Target, a DNA-binding HxlR family transcriptional regulator from Actinomycetota: MTHATGPGSYTGYCPQVQFAAELIGRRWTAAIIGVLTDLGHARFKDIRCRVPGLSDRLLADRLEELEGIGVVAQCPDAIGYSITEKGRELGPILCQLAAWSDRWSTELGDRPGRRAS

Starting binder, a nanobody (VHH): QVQLQESGGGLVQAGGSLRLSCKASGIISSNMPMTWYRQAPGKERELVALITGDGSIYTVDSVKGRFTISRDNVQNTVYLEMNNLKPEDTAVYYCNARYLSQPESYWGQGTQVTVSS

Folding the sequences together gives this model.
Amino acid sequence: MTHATGPGSYTGYCPQVQFAAELIGRRWTAAIIGVLTDLGHARFKDIRCRVPGLSDRLLADRLEELEGIGVVAQCPDAIGYSITEKGRELGPILCQLAAWSDRWSTELGDRPGRRAS
Amino acid sequence: QVQLQESGGGLVQAGGSLRLSCKASGIISSNMPMTWYRQAPGKERELVALITGDGSIYTVDSVKGRFTISRDNVQNTVYLEMNNLKPEDTAVYYCNARYLSQPESYWGQGTQVTVSS
Repeated sequence: MTHATGPGSYTGYCPQVQFAAELIGRRWTAAIIGVLTDLGHARFKDIRCRVPGLSDRLLADRLEELEGIGVVAQCPDAIGYSITEKGRELGPILCQLAAWSDRWSTELGDRPGRRAS
Repeated sequence: QVQLQESGGGLVQAGGSLRLSCKASGIISSNMPMTWYRQAPGKERELVALITGDGSIYTVDSVKGRFTISRDNVQNTVYLEMNNLKPEDTAVYYCNARYLSQPESYWGQGTQVTVSS
């Protein structure tokens, strides 16, 4: 099955869900949005510190991408980043994904048994 | 490191109102996120409403227009205003603080809401 070629061409899936899932599912994207949702505003270094394994180069690339689609904005004084009105709508969605994952984590087998300590 | 305590539950007639409170104590970062859940006897715990750290709100369809979530950052308290209560709203209501920038979440012990006809 080829990628859907335009409006009115059905392939048996929802293109809107697929686009959003691929955006949020890009490496580190959900984590960056999550930090900004929790804090409202954060400096580059504060975001990096909150996401272990995120390099400066990759964080810069992700922030540029998120700015380009209007999910985050650099502050007027250039001392940090904020979640935009568009991006704020993703916060509750991510919270619901976390809730779903928490509810099913034992059955999904992704939680280490030793996490309880 | 966060302790949550619900209050404001009770017995109310159908059509009545209650306001639940979830007070946070311990080490609290700014703009505490909060999700209200409820669990009726013999049923799964279900999400009712949430507020993110940046103030974004989501309310499930079954209570939309009747329940309103709000936050008082001075009191470190999140409220659930419940209006036009119905017998099917009878449940233990729990608050949960889930930050998107860390793996842990925190639960209160719950408050009983009983709606009689």

The site was largely helical, with target G34 to D38 on one side and target R88 to R103 on the other. In the starting model, binder CDR2 lay across target T37, R88, G91, P92, C95 and Q96. CDR3 gathered around target D38 and set binder L100 against target G34, T37, L94 and C95. Binder R98 and E44 formed salt bridges with target D102 and R103, respectively.

All structures and binding outcomes here came from computation, not experiment. Residues were numbered sequentially along each chain, without an antibody numbering scheme. Every mutation was made in the binder, and each step was compared with the parent, the best design up to that point.

## Step 1: Y99S+P103F

Y99S+P103F scored far below the parent. In CDR3, Y99 had rested on target D38, while P103 had no consistent partner. The variant could not be placed reliably on the target, so the loss of the aromatic ring could not be distinguished from the loss of a loop-constraining proline.

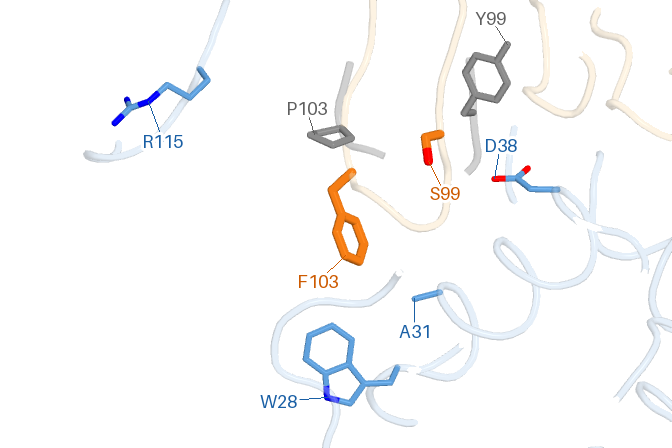
Y99S+P103F with target W28, A31, D38 and R115, showing old side chains in gray, new ones in orange and target residues in blue. Only one of the repeated predictions is pictured each time, with dashes for its possible hydrogen bonds; the description keeps to bonds found in a majority of the models.

## Step 2: Y58L+Y99M

Predicted affinity was much lower with Y58L+Y99M. The tyrosines, in CDR2 and CDR3, had lain against target Q96 and D38, respectively, and no dependable binding mode remained without them. Both steps so far had removed the ring at position 99, which suggested that it mattered, although neither isolated it.

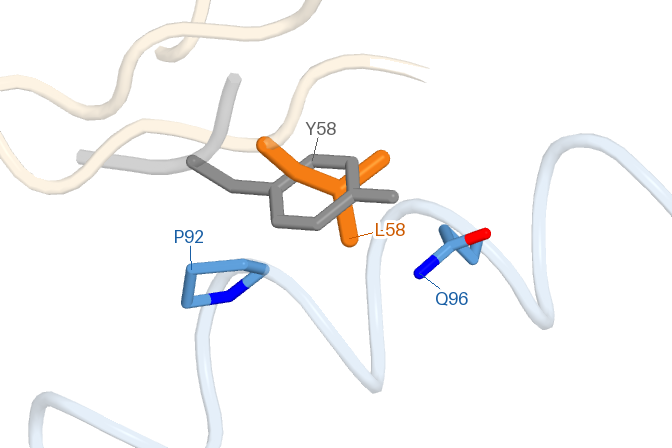
Y58L with target P92 and Q96.

## Step 3: S56D

S56D was predicted to be damaging. In CDR2, S56 had hydrogen-bonded to the backbone of target R88 and touched target P92. The variant's placement was uncertain, but one possible cost was repulsion between the new carboxylate and nearby binder D54.

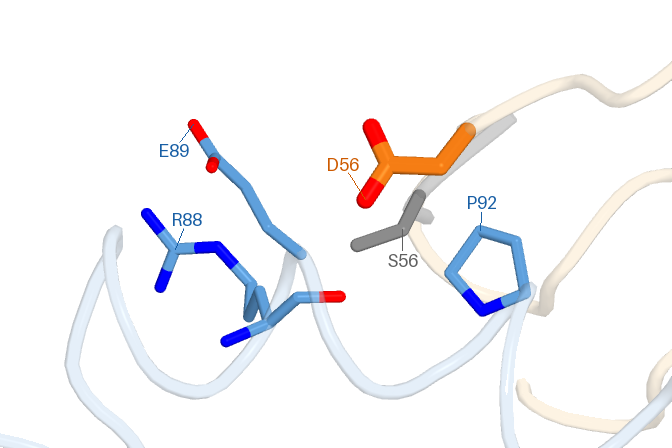
S56D with target R88, E89 and P92.

## Step 4: D54L+S56D

The modelled interface improved with D54L+S56D, which became the parent. Binder L54 kept the contacts of D54 with target T37 and R88 and added target G40, though the backbone hydrogen bond with T37 was lost. Binder D56 remained against target P92 and formed a salt bridge with R88.

The aspartate that had been unfavorable alone was therefore compatible with a leucine at position 54. Plausibly, leucine both supplied nonpolar packing and removed a competing negative charge.

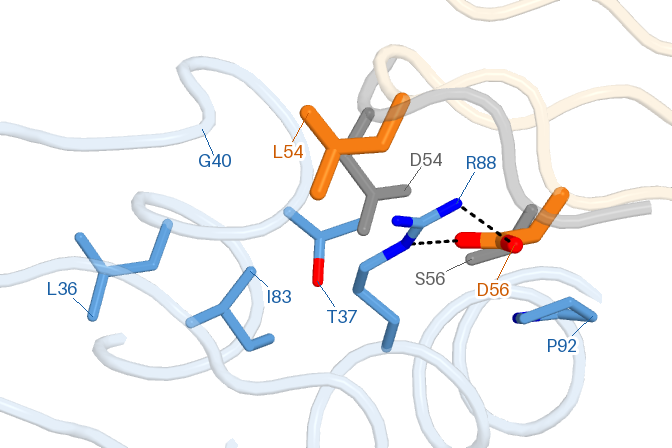
D54L+S56D with target T37, G40, R88 and P92.

## Step 5: L50I

L50I scored about level with the parent and was not carried forward. The CDR2 side chain kept its contact with target C95 and exchanged target P92 for Q96, apparently an even trade between aliphatic residues of equal size.

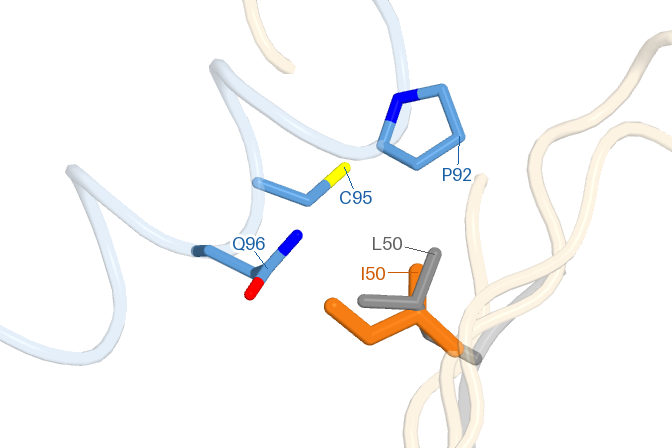
L50I with target P92, C95 and Q96.

## Step 6: L50P+Y58I

With L50P+Y58I, the modelled interface deteriorated sharply. Binder P50 still met target P92 and C95, while I58 left target Q96 for P92 and I93. New contacts from framework Y37 and L47 to target A99 and Q96, respectively, did not compensate. Proline may have strained the binder's strand, or the tyrosine ring may have been missed.

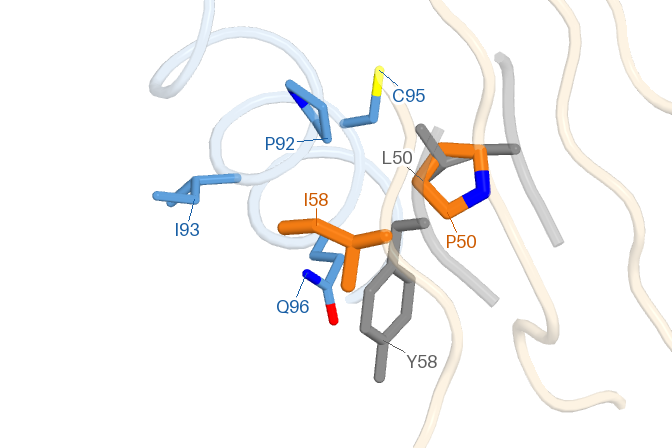
L50P+Y58I with target P92, I93, C95 and Q96.

## Step 7: P33I

P33I lowered predicted affinity. In CDR1, P33 had only grazed target D38, whereas I33 reached target C95, and binder N31 gained a hydrogen bond to the D38 backbone. Binder T52, however, lost contact with target G91, suggesting that the added bulk disturbed the seating of CDR2.

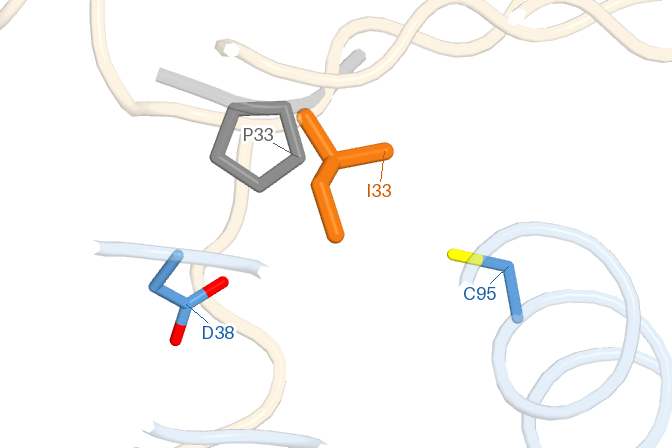
P33I with target D38 and C95.

## Step 8: P33S+L100S

The P33S+L100S variant scored below the parent. Binder S33 only brushed target C95. S100 retained target G34 and T37 and the backbone hydrogen bond to D38, but no longer reached L94 or C95. Binder S101 gained target G34, while T52 lost target T37. The loss of leucine's hydrophobic packing was the likelier cause, though it was not tested alone.

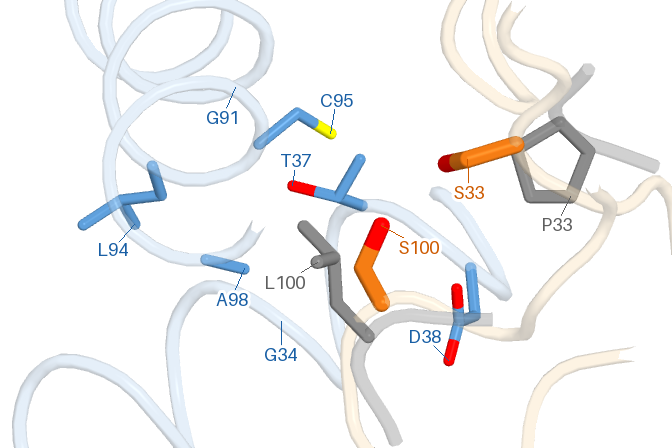
P33S+L100S with target G34, T37, D38, L94 and C95.

## Step 9: P33L+L50F

P33L+L50F was predicted to be damaging. Binder L33 reached target C95, F50 added target Q96 to the contacts of L50, and L47 met target A99. Meanwhile, binder T52 came away from target G91 and P92, and E44 lost its salt bridge with target R103. The larger side chains may have propped the binder away from these established contacts.

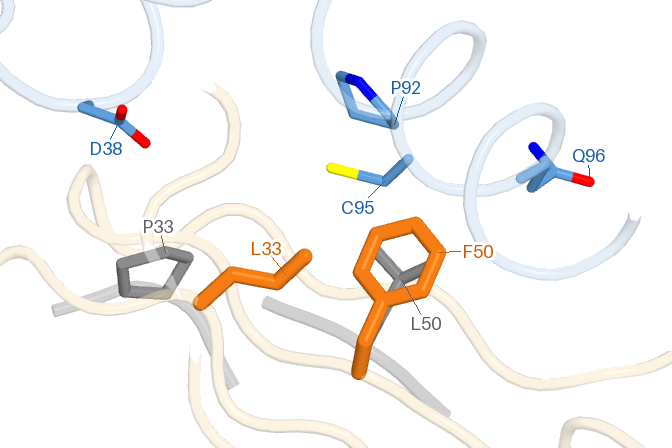
P33L+L50F with target D38, P92, C95 and Q96.

## Step 10: P33D+S101M

Predicted affinity was far lower for P33D+S101M. In the parent, CDR3 S101 had touched target V35 and hydrogen-bonded to target D38 through both backbone and side chain. No trustworthy arrangement emerged for the variant. Removing the hydroxyl and introducing an acid near D38 were both plausible costs.

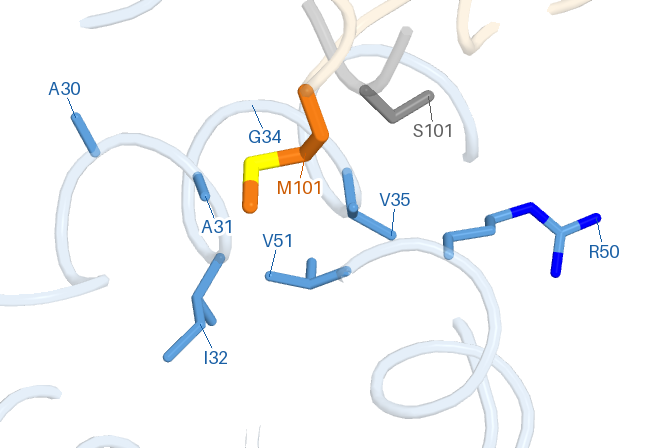
S101M, overlaid on the parent's pose, with target A31, G34, V35 and R50.

## Step 11: P33T+L54F

The modelled interface deteriorated greatly with P33T+L54F. Binder F54 kept the contacts of leucine and added target I83, T33 met target C95, and S101 gained target G34. Binder T52 again lost target G91, as it had with isoleucine or leucine at position 33. These contacts did not explain the size of the decline, which could not be assigned to either mutation.

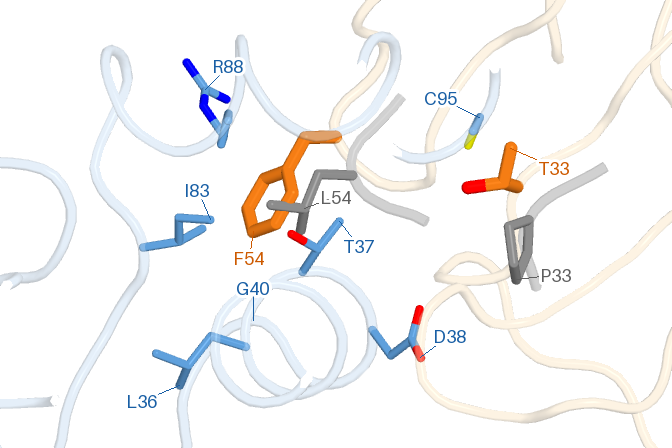
P33T+L54F with target T37, G40, I83, R88 and C95.

## Step 12: G53H

G53H scored below the parent. In CDR2, G53 had made only glancing contact with target T37 and D38, while histidine lay against D38 and hydrogen-bonded to its backbone. These gains did not account for the outcome, although the ring may have been too large to fit comfortably.

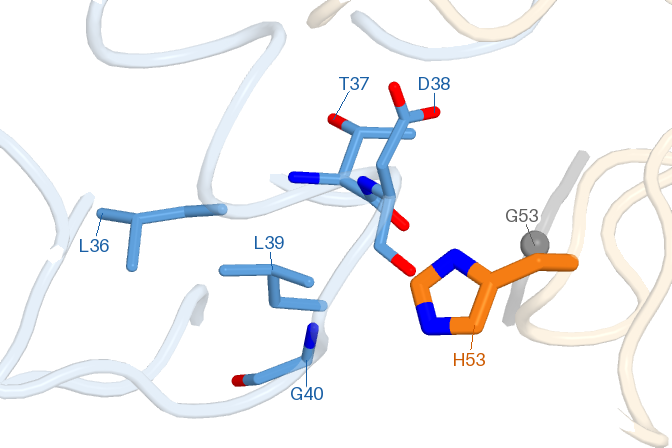
G53H with target T37, D38, L39 and G40.

## Step 13: G53S

G53S was predicted to be advantageous and joined D54L+S56D in the parent. Serine made firmer contact with target D38 than glycine had, and framework Y37 gained contact with target A99. Taken with the histidine result, this suggested room for a small side chain but little more.

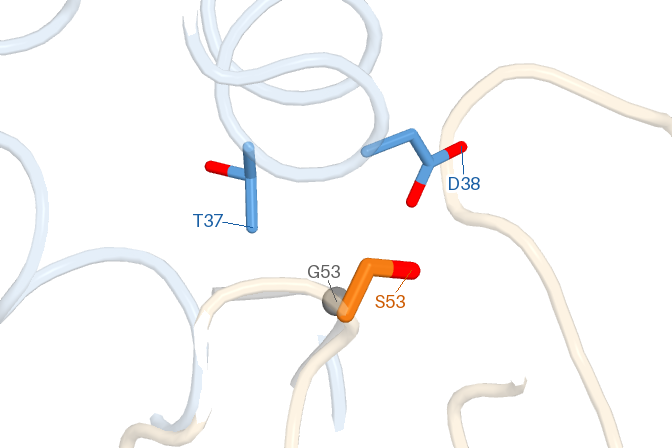
G53S with target T37 and D38.

## Step 14: Y99F

Y99F was predicted to be tolerated, but brought no clear gain and was not retained. Phenylalanine rested on target D38 as tyrosine had, implying that the hydroxyl contributed little at this CDR3 position.

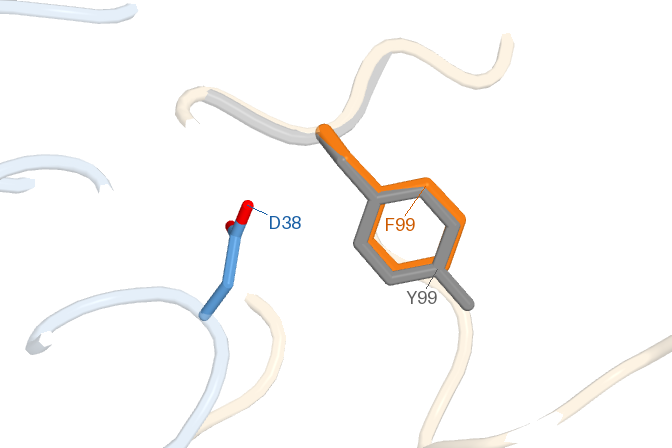
Y99F with target D38.

## Step 15: S30H+R98Y

Predicted affinity was lower with S30H+R98Y. In CDR1, S30 had skimmed target D38, whereas H30 met target L39. In CDR3, Y98 touched target A98 and R114 but could not reproduce the salt bridge from R98 to target D102. Binder Y37 also lost target A99. The missing charge pair was a likely cause, though the mutations were not separated.

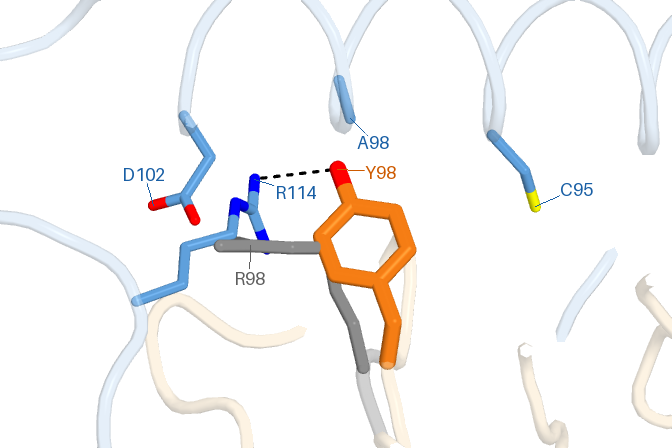
R98Y with target C95, A98, D102 and R114.

## Step 16: P33S+L50I

P33S+L50I scored above the parent, and both mutations were carried forward. Binder S33 lightly touched target C95, where P33 had lacked a stable contact, and I50 again exchanged target P92 for Q96. Binder S53 gained hydrogen bonds to the backbones of target T37 and D38, and R98 gained contact with target A98, while Y37 lost target A99.

L50I had been neutral in an earlier parent, so the benefit could have come from S33 or from its combination with I50 and S53. A small residue at position 33 may have let CDR2 settle more closely.

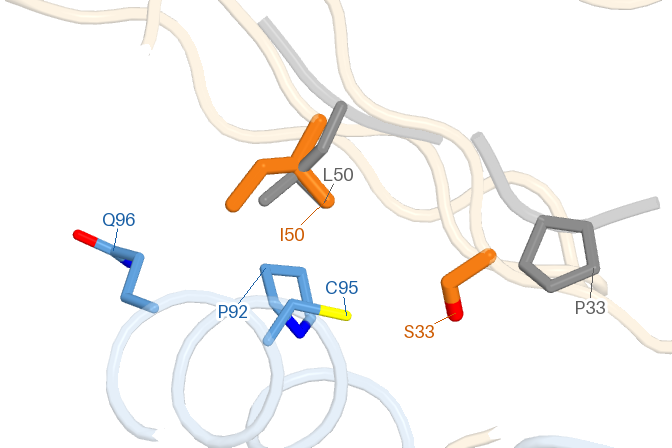
P33S+L50I with target P92, C95 and Q96.

## Step 17: D56V

D56V was predicted to be severely damaging. Valine still lay against target R88 and P92, but the salt bridge disappeared, as did the backbone hydrogen bond from binder L54 to R88. Extra packing of binder I50 and Y58 on target P92, and of L100 on target G91, did not make up the difference. This single mutation pointed to the importance of a negative charge opposite R88.

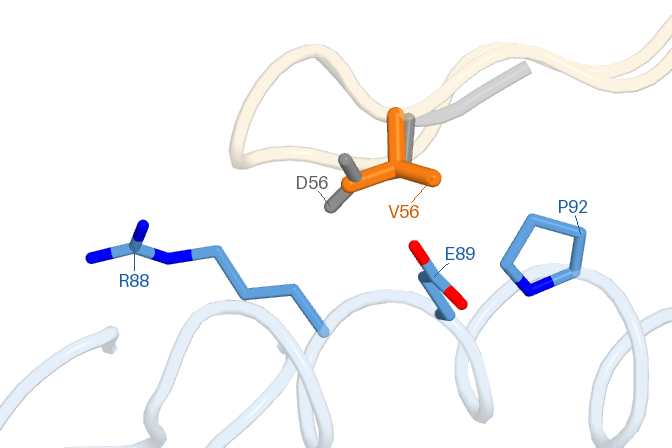
D56V with target R88, E89 and P92.

## Step 18: N31I+R98V

N31I+R98V scored far below the parent. In CDR1, N31 had sat at the fringe of target D38 and L39, while binder R98 had touched target A98 and paired with D102. The variant's position on the target was unresolved. As in step 15, the decline was consistent with a need for arginine, but a second mutation confounded the comparison.

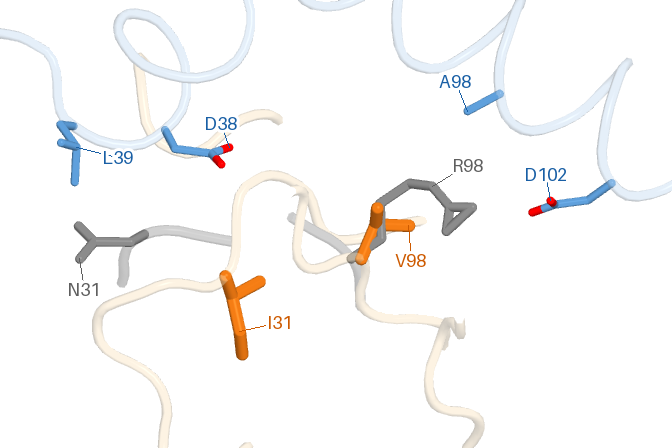
N31I+R98V, overlaid on the parent's pose, with target D38, L39, A98 and D102.

## Step 19: L54D+D56P

The modelled interface deteriorated with L54D+D56P, and the parent was kept. Binder D54 still touched target R88 but lost the backbone hydrogen bond to it, along with the packing on target T37 and G40. P56 met target R88 and P92 without a salt bridge. Binder T52 also lost target T37, and S53 lost target D38, suggesting that the disruption spread along CDR2.

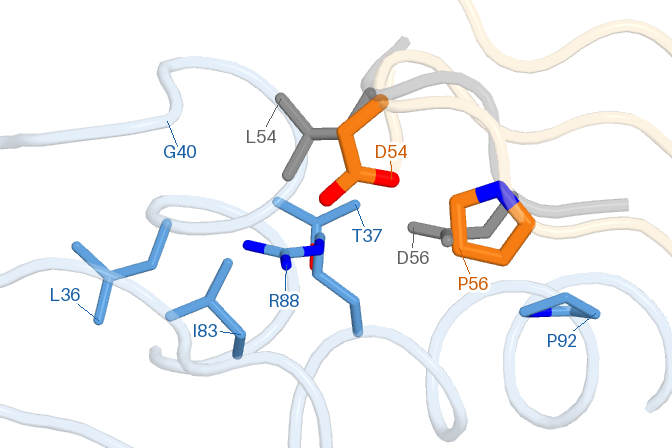
L54D+D56P with target T37, G40, R88 and P92.

## Final design

The best design was that of step 16, carrying P33S+L50I+G53S+D54L+S56D. It scored far above the starting nanobody, and its interface was predicted with confidence.

Final sequence: QVQLQESGGGLVQAGGSLRLSCKASGIISSNMSMTWYRQAPGKERELVAIITSLGDIYTVDSVKGRFTISRDNVQNTVYLEMNNLKPEDTAVYYCNARYLSQPESYWGQGTQVTVSS

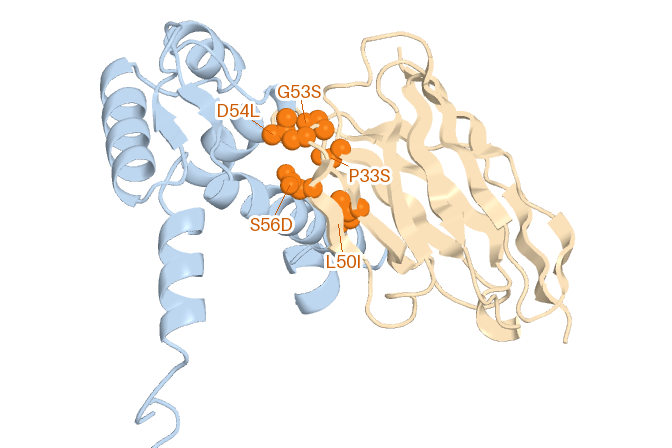
The whole final complex, with the target in pale blue, the binder in pale orange and side chains that differ from the start as orange spheres.

## What the predictions favored

In CDR2, the predictions favored an aspartate at binder position 56 opposite target R88, provided that position 54 held leucine instead of a second aspartate. They also favored a small hydrogen-bonding residue at 53, against the backbone of target T37 and D38. A medium-sized aliphatic residue at 50, together with T52 and Y58, covered the helical face formed by target G91, P92, C95 and Q96.

In CDR3, the preferred designs kept an aromatic ring at 99 and a hydroxyl at 101 for target D38, leucine at 100 for target L94 and C95, and arginine at 98 for target D102. Support for these came mostly from paired mutations. Framework E44 paired with target R103 but was never varied.

The predictions argued against valine in place of D56, histidine at 53 and isoleucine at 33, a position where the best design had serine. Proline at 50 and phenylalanine at 50 or 54 were also suspect, though tried only in pairs. Extra packing from larger side chains repeatedly failed to raise predicted affinity, and the models instead favored matched charges and side chains compact enough to leave CDR2 seated on the target.